The starting design was a 73-residue helical minibinder, modelled with its first two helices lying against an SMI1/KNR4 family protein from an uncultured Oscillibacter species.

Target sequence: MNALDMFLEPHSEPGVTEEEFRDFEAAYGVVLPEDMKEFYRKQNGGFFREGREYFIDDDEYALPLAEFHGLTRTFHPHILTIEHMLKWQRADGFLPRHLVPFCSDQSGDSYFIEAGGGSNHWVYYIFHEEYDEFLNSFLEHPEDCRAAKSFTDFLEKIHTR

Starting binder sequence: MHGRPFLMIALANKILENMRKRGIIDFEITDEQAEKLIPYIDEFVEKINKDPEAREELLKELKEKVEEVVKNN

Co-folded model of the target and the binder:
Amino acid sequence: MNALDMFLEPHSEPGVTEEEFRDFEAAYGVVLPEDMKEFYRKQNGGFFREGREYFIDDDEYALPLAEFHGLTRTFHPHILTIEHMLKWQRADGFLPRHLVPFCSDQSGDSYFIEAGGGSNHWVYYIFHEEYDEFLNSFLEHPEDCRAAKSFTDFLEKIHTR
Amino acid sequence: MHGRPFLMIALANKILENMRKRGIIDFEITDEQAEKLIPYIDEFVEKINKDPEAREELLKELKEKVEEVVKNN
């Protein structure tokens, strides 16, 4: 399945430019994984198609995905960008600064990707209702919160039921 | 299929719940109240990113707005 076929129209047009990546990385002190940038050059996020449910986890209680967020721009007034979510997350101060939110499920919980410039680009899932317990568990056992080993692995894991 | 502010409300609730767990406020916030607080939380976020050393003062200002919104709803 082509990864772009899972999405409705993107949040905004065109895809993310190299200047937009550089400005974002400089402003927030992060290094976005190259495979994430490859996707965002083609499409600046997007809503998942209606009428189907897309999942990462096989758990029967797992919630379907809602959207990949656009990096810094959108033409829809009620859509959050990665930038907006990152600023709010950092003002809260609990998560490491190199974690970048990019995908949300239908409950409003988010997937975060490591963007610290190292060789690891793990994707984590974070529940909003258990935030303090999750943060403590994440700090001691981050492997229990891993949804994927990379952005590409995350895309490959998305499935329907 | 209009975008709802659901994700903004969820993000706002994360900040408000942290305030509650830290003892800054001692009551729960409804989704309606959280939605009304979004502009004030946005302002708090912008100010604290520019001046992290002002966090305590900015939290006091946000607390006062939270209490006002709860009292009026």

The interface centred on target W88, which was surrounded by M8, L11, A12 and I15 from binder helix 1 and I38, I41, D42 and V45 from helix 2. Near the start of helix 1, binder F6 and L7 rested on target S107 and G108, respectively. Polar contacts included a salt bridge from binder E46 to target K87 and a hydrogen bond from binder R55, in helix 3, to the backbone of target A91. All structures and binding changes described here were computed, and none was checked by experiment. Each design was made from the best one so far, called the parent.

Design 1 carried R4M, in the binder's N-terminal loop, where the arginine only grazed target H78. Predicted binding was about the same, and the parent was kept. The methionine lay against target H78 and I79, but this added packing apparently counted for little.

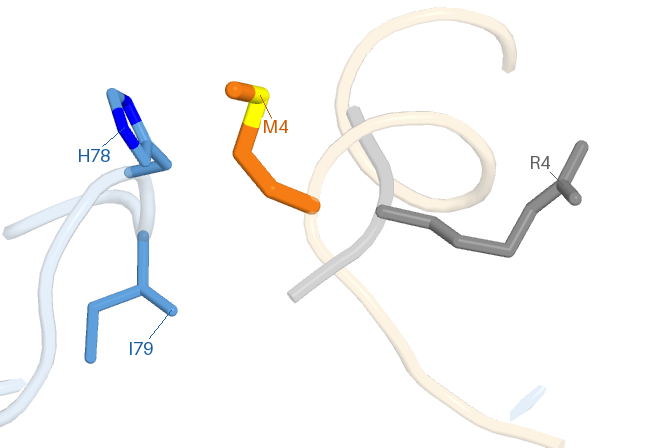
R4M near target H78 and I79, with the old side chain in gray, the new one in orange and target residues in blue. In every panel, a dashed line is a polar contact in that particular model; the discussion ignores those that don't recur across predictions.

Design 2 combined L7F and K14A in helix 1 with I38Q and E46L in helix 2. In the parent, L7 touched target L80, S104 and G108, K14 touched target H128, I38 met target W88, and E46 paired with target K87. The set was predicted to weaken binding greatly and was dropped. No reliable bound structure emerged. Losing a salt bridge and putting a polar group beside the tryptophan may both have hurt, but no single substitution could be blamed.

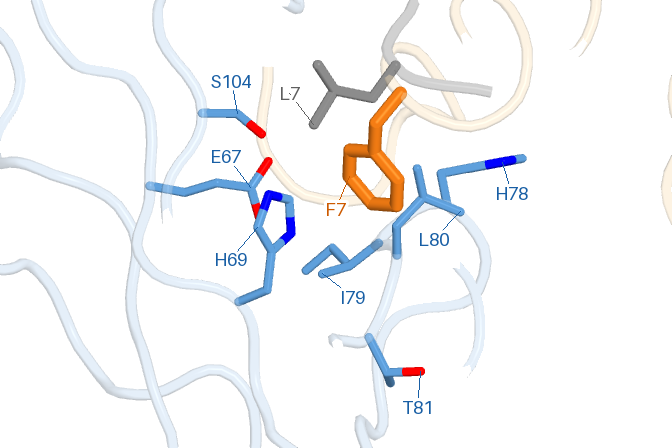
L7F laid onto the parent's pose, with target residues including H78, I79, L80 and S104.

Design 3 made L11A, shortening a helix 1 side chain that rested on target W88. It performed much like the parent in silico and was not adopted. The alanine still reached W88, and a few other contacts rearranged, suggesting that leucine's extra bulk was dispensable.

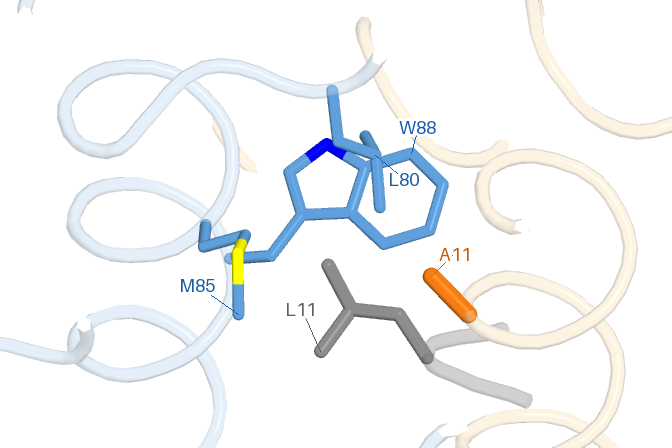
L11A with target L80, M85 and W88.

Design 4 reversed a charge with R4E, at the loop position that brushed target H78. There was no appreciable predicted change, so the parent stayed. The glutamate found no lasting partner, and charge at this position seemed to matter little.

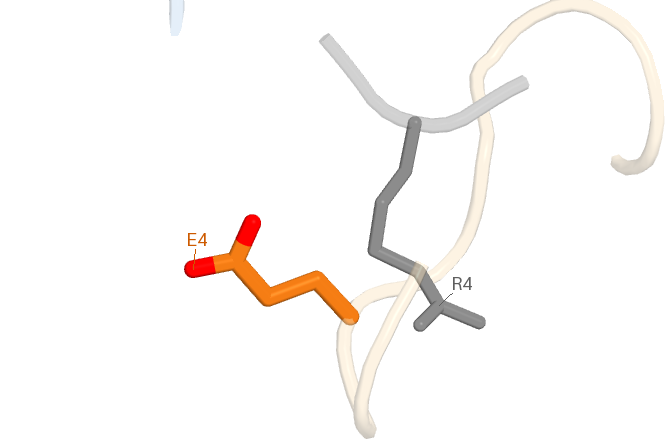
R4E with the parent laid onto the new pose and no target residue near enough to draw.

Design 5 brought together N18K, I38F, I41L and D42L. Binder N18, in helix 1, had hydrogen-bonded to target D92 and touched F94. The other three lined target W88 from helix 2, with D42 hydrogen-bonding to both that residue and target H84. Predicted binding was weaker, and the design was set aside. Its placement on the target was uncertain. Reshaping so much of the surface around the tryptophan may have spoiled the fit.

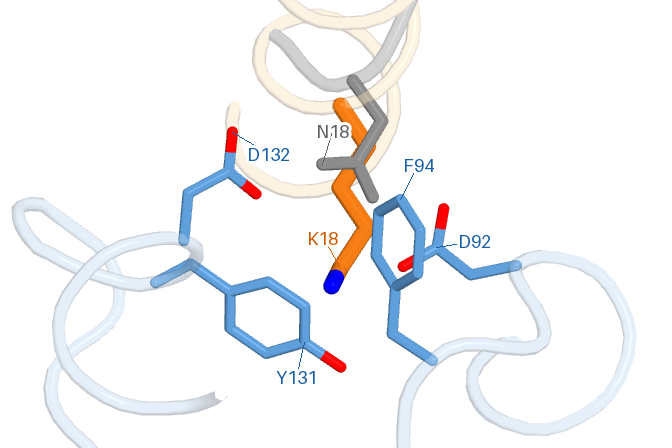
N18K laid onto the parent's pose, beside target D92, F94, Y131 and D132.

Design 6 paired K14R and N18E in helix 1, replacing the lysine on target H128 and the asparagine on target D92 and F94. The pair was predicted to strengthen binding, and this design became the parent. The binder shifted, and its R14 formed salt bridges with target D92 and D132 while lying against Y131. Binder E18 made no persistent contact. Elsewhere, binder F6 reached target H128, binder L7 gained target Y131 and a backbone hydrogen bond to G108, and binder I15 left target W88. Arginine's broad, positively charged tip plausibly suited the two acidic residues, although the substitutions were not tested separately.

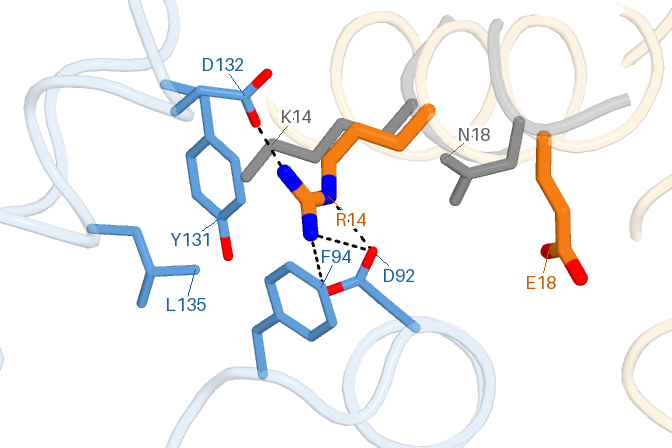
K14R and N18E with the parent laid onto the new pose, near target D92, F94, Y131 and D132.

Design 7 introduced A12Y, at a helix 1 alanine that sat against target W88. The result was a large predicted loss, and the parent was retained. The complex could not be modelled with confidence. A tyrosine ring may have been hard to accommodate among the side chains of this parent.

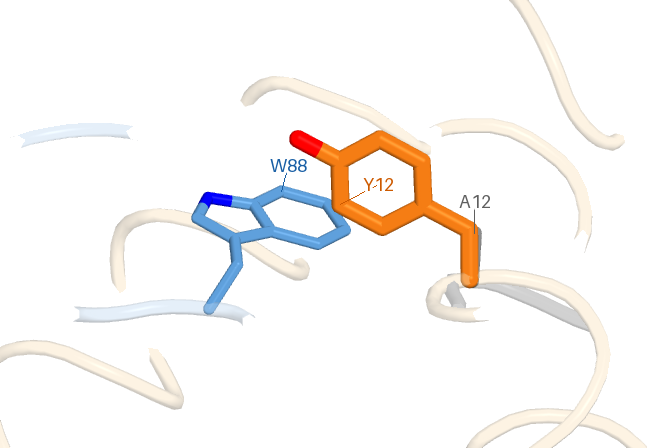
A12Y laid onto the parent's pose, next to target W88.

Design 8 combined L7F, L11A, A12Y and P52E. Binder L7 had touched target Y131 and made a backbone hydrogen bond with G108. Binder L11 had contacted target W88, D92 and Y131, and A12 had met target W88, while P52, in the loop after helix 2, had no regular partner. This design outperformed the parent by a wide margin in silico, and all four substitutions were carried forward.

Binder F7 now nestled among target M85, Q89, P101, S110, F112 and Y131, a largely hydrophobic pocket suited to an aromatic ring. Binder A11 touched target D92, Y12 lay on target W88, and E52 formed a salt bridge with target R97. Three of these substitutions had appeared earlier without benefit: L11A was neutral alone, A12Y was strongly unfavorable alone, and L7F belonged to a losing set. Perhaps the small residue at position 11 made room for the rings at 7 and 12, but the new salt bridge could also have contributed, and the credit belonged to the combination.

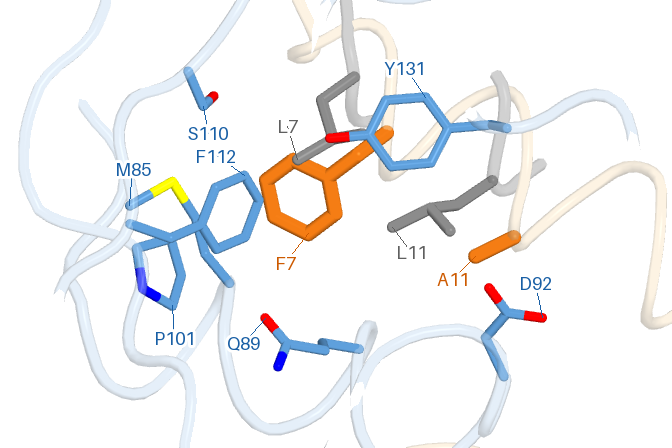
L7F and L11A among target M85, Q89, D92, P101, S110, F112 and Y131.

Design 9 restored the original lysine with R14K. In the parent, the arginine formed a salt bridge with target D92, touched F94 and hydrogen-bonded to the backbone of Y131. The substitution was predicted to diminish binding sharply and was discarded. No dependable pose was obtained. Since lysine kept the positive charge, arginine's reach and its ability to donate hydrogen bonds in several directions were probably what mattered.

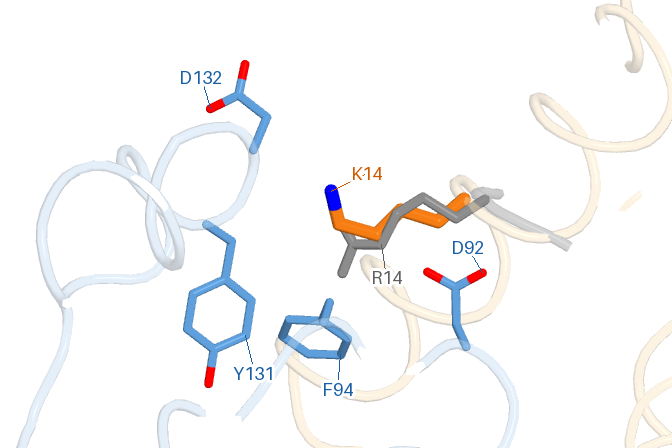
R14K with target D92, F94, Y131 and D132.

Design 10 made D42F, replacing the helix 2 aspartate that hydrogen-bonded to target H84 and W88. Predicted binding was far weaker, leaving the parent in place. The phenylalanine leaned on W88 without those bonds, and binder F6 lost its contact with target D109. The bulky ring may have disturbed how the binder sat, so the missing hydrogen bonds were not necessarily the cause.

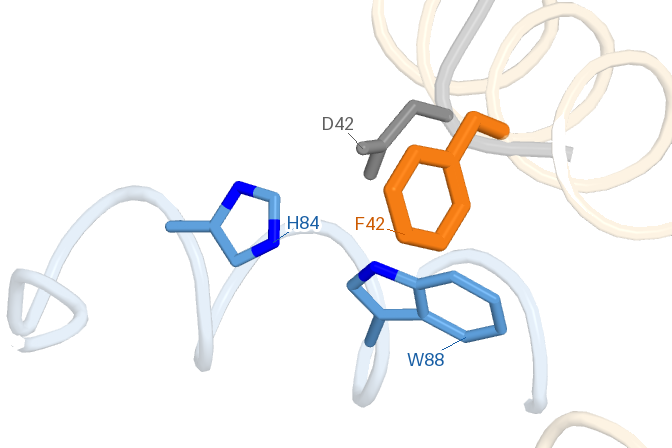
D42F beside target H84 and W88.

Design 11 joined P5V with I41L. Binder P5, just ahead of helix 1, rested on target L80, and I41 rested on target W88. The design underperformed heavily in silico and was not kept. It had no well-defined position on the target. Valine may have loosened a loop that proline held rigid, or leucine may have fitted the tryptophan less closely.

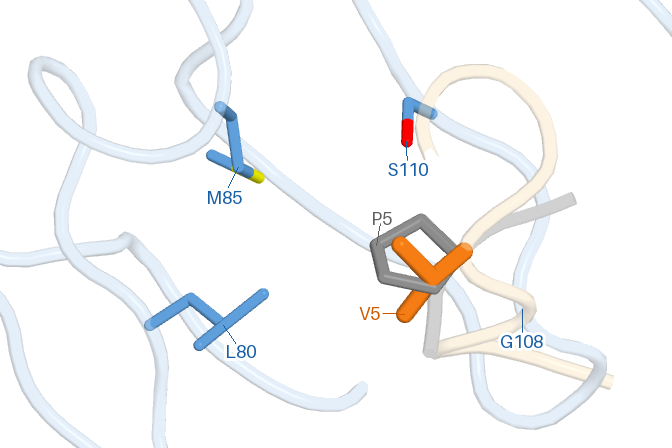
P5V laid onto the parent's pose, near target L80, M85, G108 and S110.

Design 12 carried F6M and R14N, both in helix 1. Binder F6 had lain across target S107, G108, D109 and H128, with a backbone hydrogen bond to G108, while R14 engaged target D92, F94 and Y131. A large predicted loss followed, and the parent stood. The binding mode was unresolved. Asparagine, short and neutral, could not have kept the salt bridge, and methionine lacked phenylalanine's flat face, so either could have been responsible.

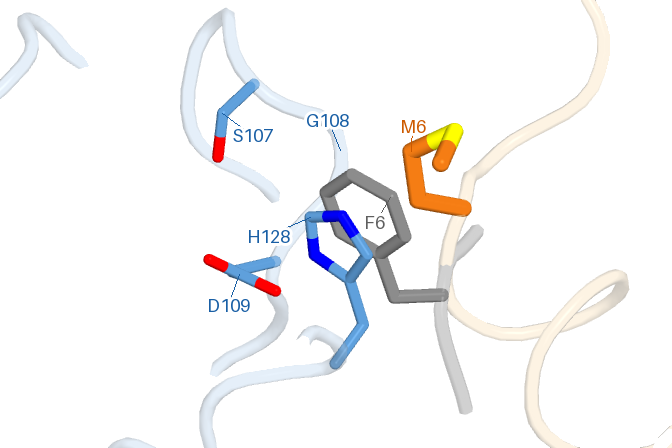
F6M with target S107, G108, D109 and H128.

Design 13 combined F44W, at a helix 2 residue that only skimmed target A91, with E52D, at the loop glutamate paired with target R97. Together they were predicted to weaken binding markedly, and neither was retained. Binder W44 still made only glancing contact, and D52 no longer held the target arginine. The shorter acid probably could not span the gap, though the larger ring might also have disturbed the binder's own packing.

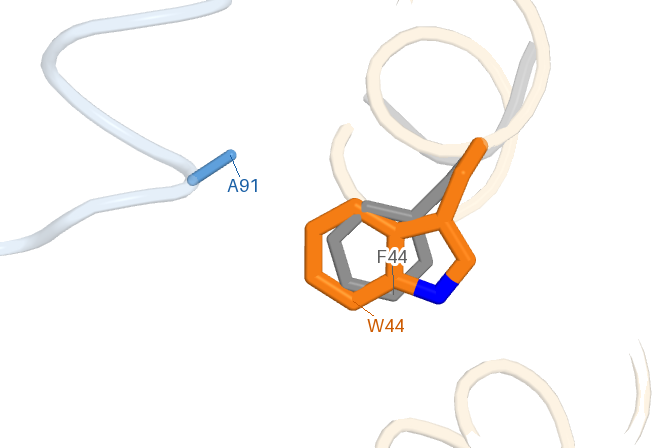
F44W near target A91.

Design 14 applied R4M to the current parent, in which the arginine had no stable contact with the target. The substitution was predicted to boost binding, and this design became the parent. Binder M4 settled on target W88, probably adding useful hydrophobic cover to the ring. In design 1, the same substitution had reached target H78 and I79 with no predicted gain, so its value appeared to depend on where the rest of the interface placed it.

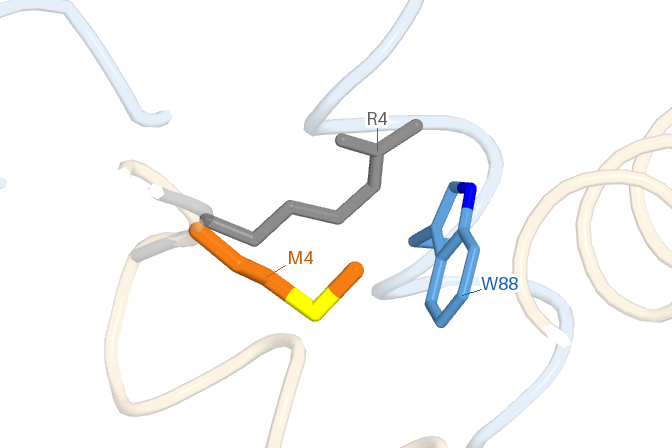
R4M with target W88.

Design 15 changed the neighboring loop residue with P5R, removing the proline that lay on target L80. Predicted binding was much weaker, and the proline was kept. The arginine found no steady partner, and the binder shifted. Its M4 moved from target W88 to L80, and its F6 lost both the backbone hydrogen bond to target G108 and the contact with D109. This suggested that proline helped to position the residues on either side.

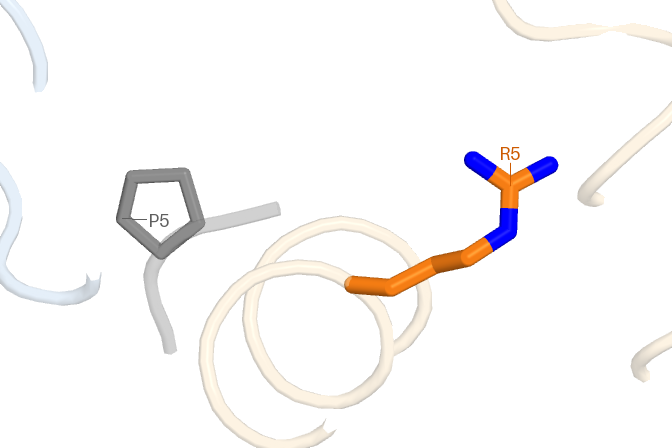
P5R with the parent laid onto the new pose and no target residue within drawing range.

Design 16 made I41T and N49D in helix 2. Binder I41 had touched target W88, and N49 had lain against target K87 and hydrogen-bonded to its backbone. The pair was predicted to diminish binding severely and was dropped. No trustworthy arrangement of the complex was found. Threonine offered less hydrophobic surface, and aspartate lacked asparagine's hydrogen-bond donor, either of which might explain the loss.

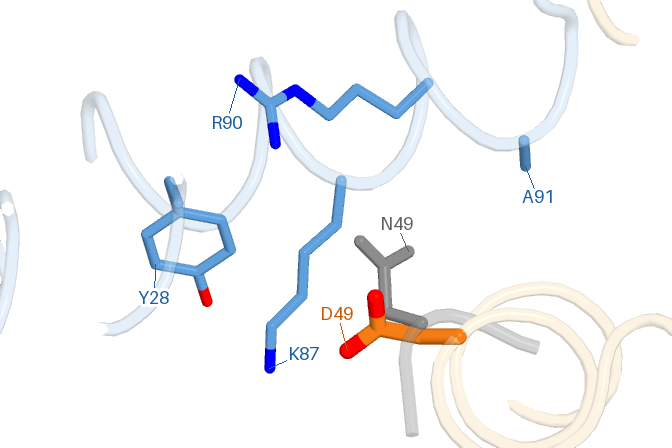
N49D among target Y28, K87, R90 and A91.

Design 17 carried D42T, at the aspartate that hydrogen-bonded to target H84 and W88. Predicted binding was essentially unchanged, and the parent remained. The threonine made only slight contact with either residue. The hydrogen bonds therefore seemed dispensable, which pointed to bulk as the likelier problem with D42F.

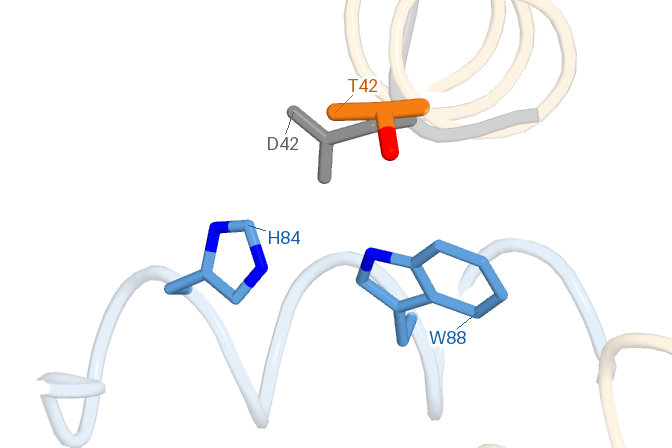
D42T beside target H84 and W88.

The best design overall was design 14, which carried R4M, L7F, L11A, A12Y, K14R, N18E and P52E. Its predicted binding was far stronger than that of the starting design, and its interface was modelled with confidence.

Final binder sequence: MHGMPFFMIAAYNRILEEMRKRGIIDFEITDEQAEKLIPYIDEFVEKINKDEEAREELLKELKEKVEEVVKNN

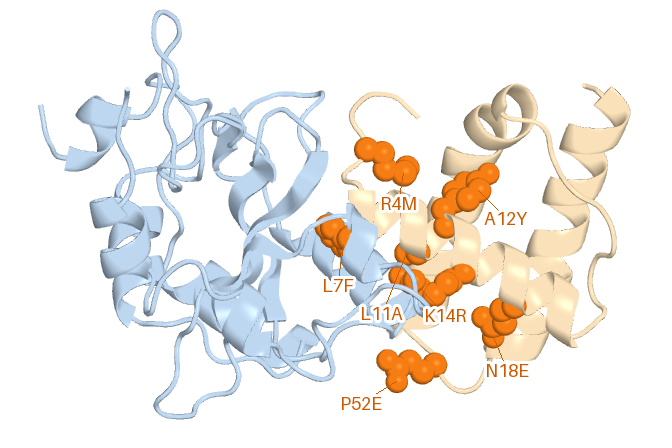
The whole final complex, with the target in pale blue, the binder in pale orange and the side chains that differ from the start as orange spheres.

Taken together, the predictions favored a binder that surrounded target W88 with hydrophobic side chains, here M4, M8, Y12, I41 and V45, and placed an aromatic F7 in the target pocket lined by M85, P101, F112 and Y131. Binder F7 and Y12 were favored only as part of a set with the small A11 and the acidic E52. Nearby, a rigid binder P5 appeared to hold F6 against target S107 to D109. The preferred polar residues were arginine at binder position 14 for target D92 and the Y131 backbone, and glutamate at 52 for target R97. Binder E46 and N49 also remained on target K87, though neither was tested alone. Position 42 accepted a small polar side chain, either aspartate or threonine.

The predictions argued against lysine in place of binder R14, arginine at 5, phenylalanine at 42 and tyrosine added alone at 12. With less certainty, because the substitutions came in groups, they also disfavored shortening binder E52 or replacing F6, I41, E46 or N49.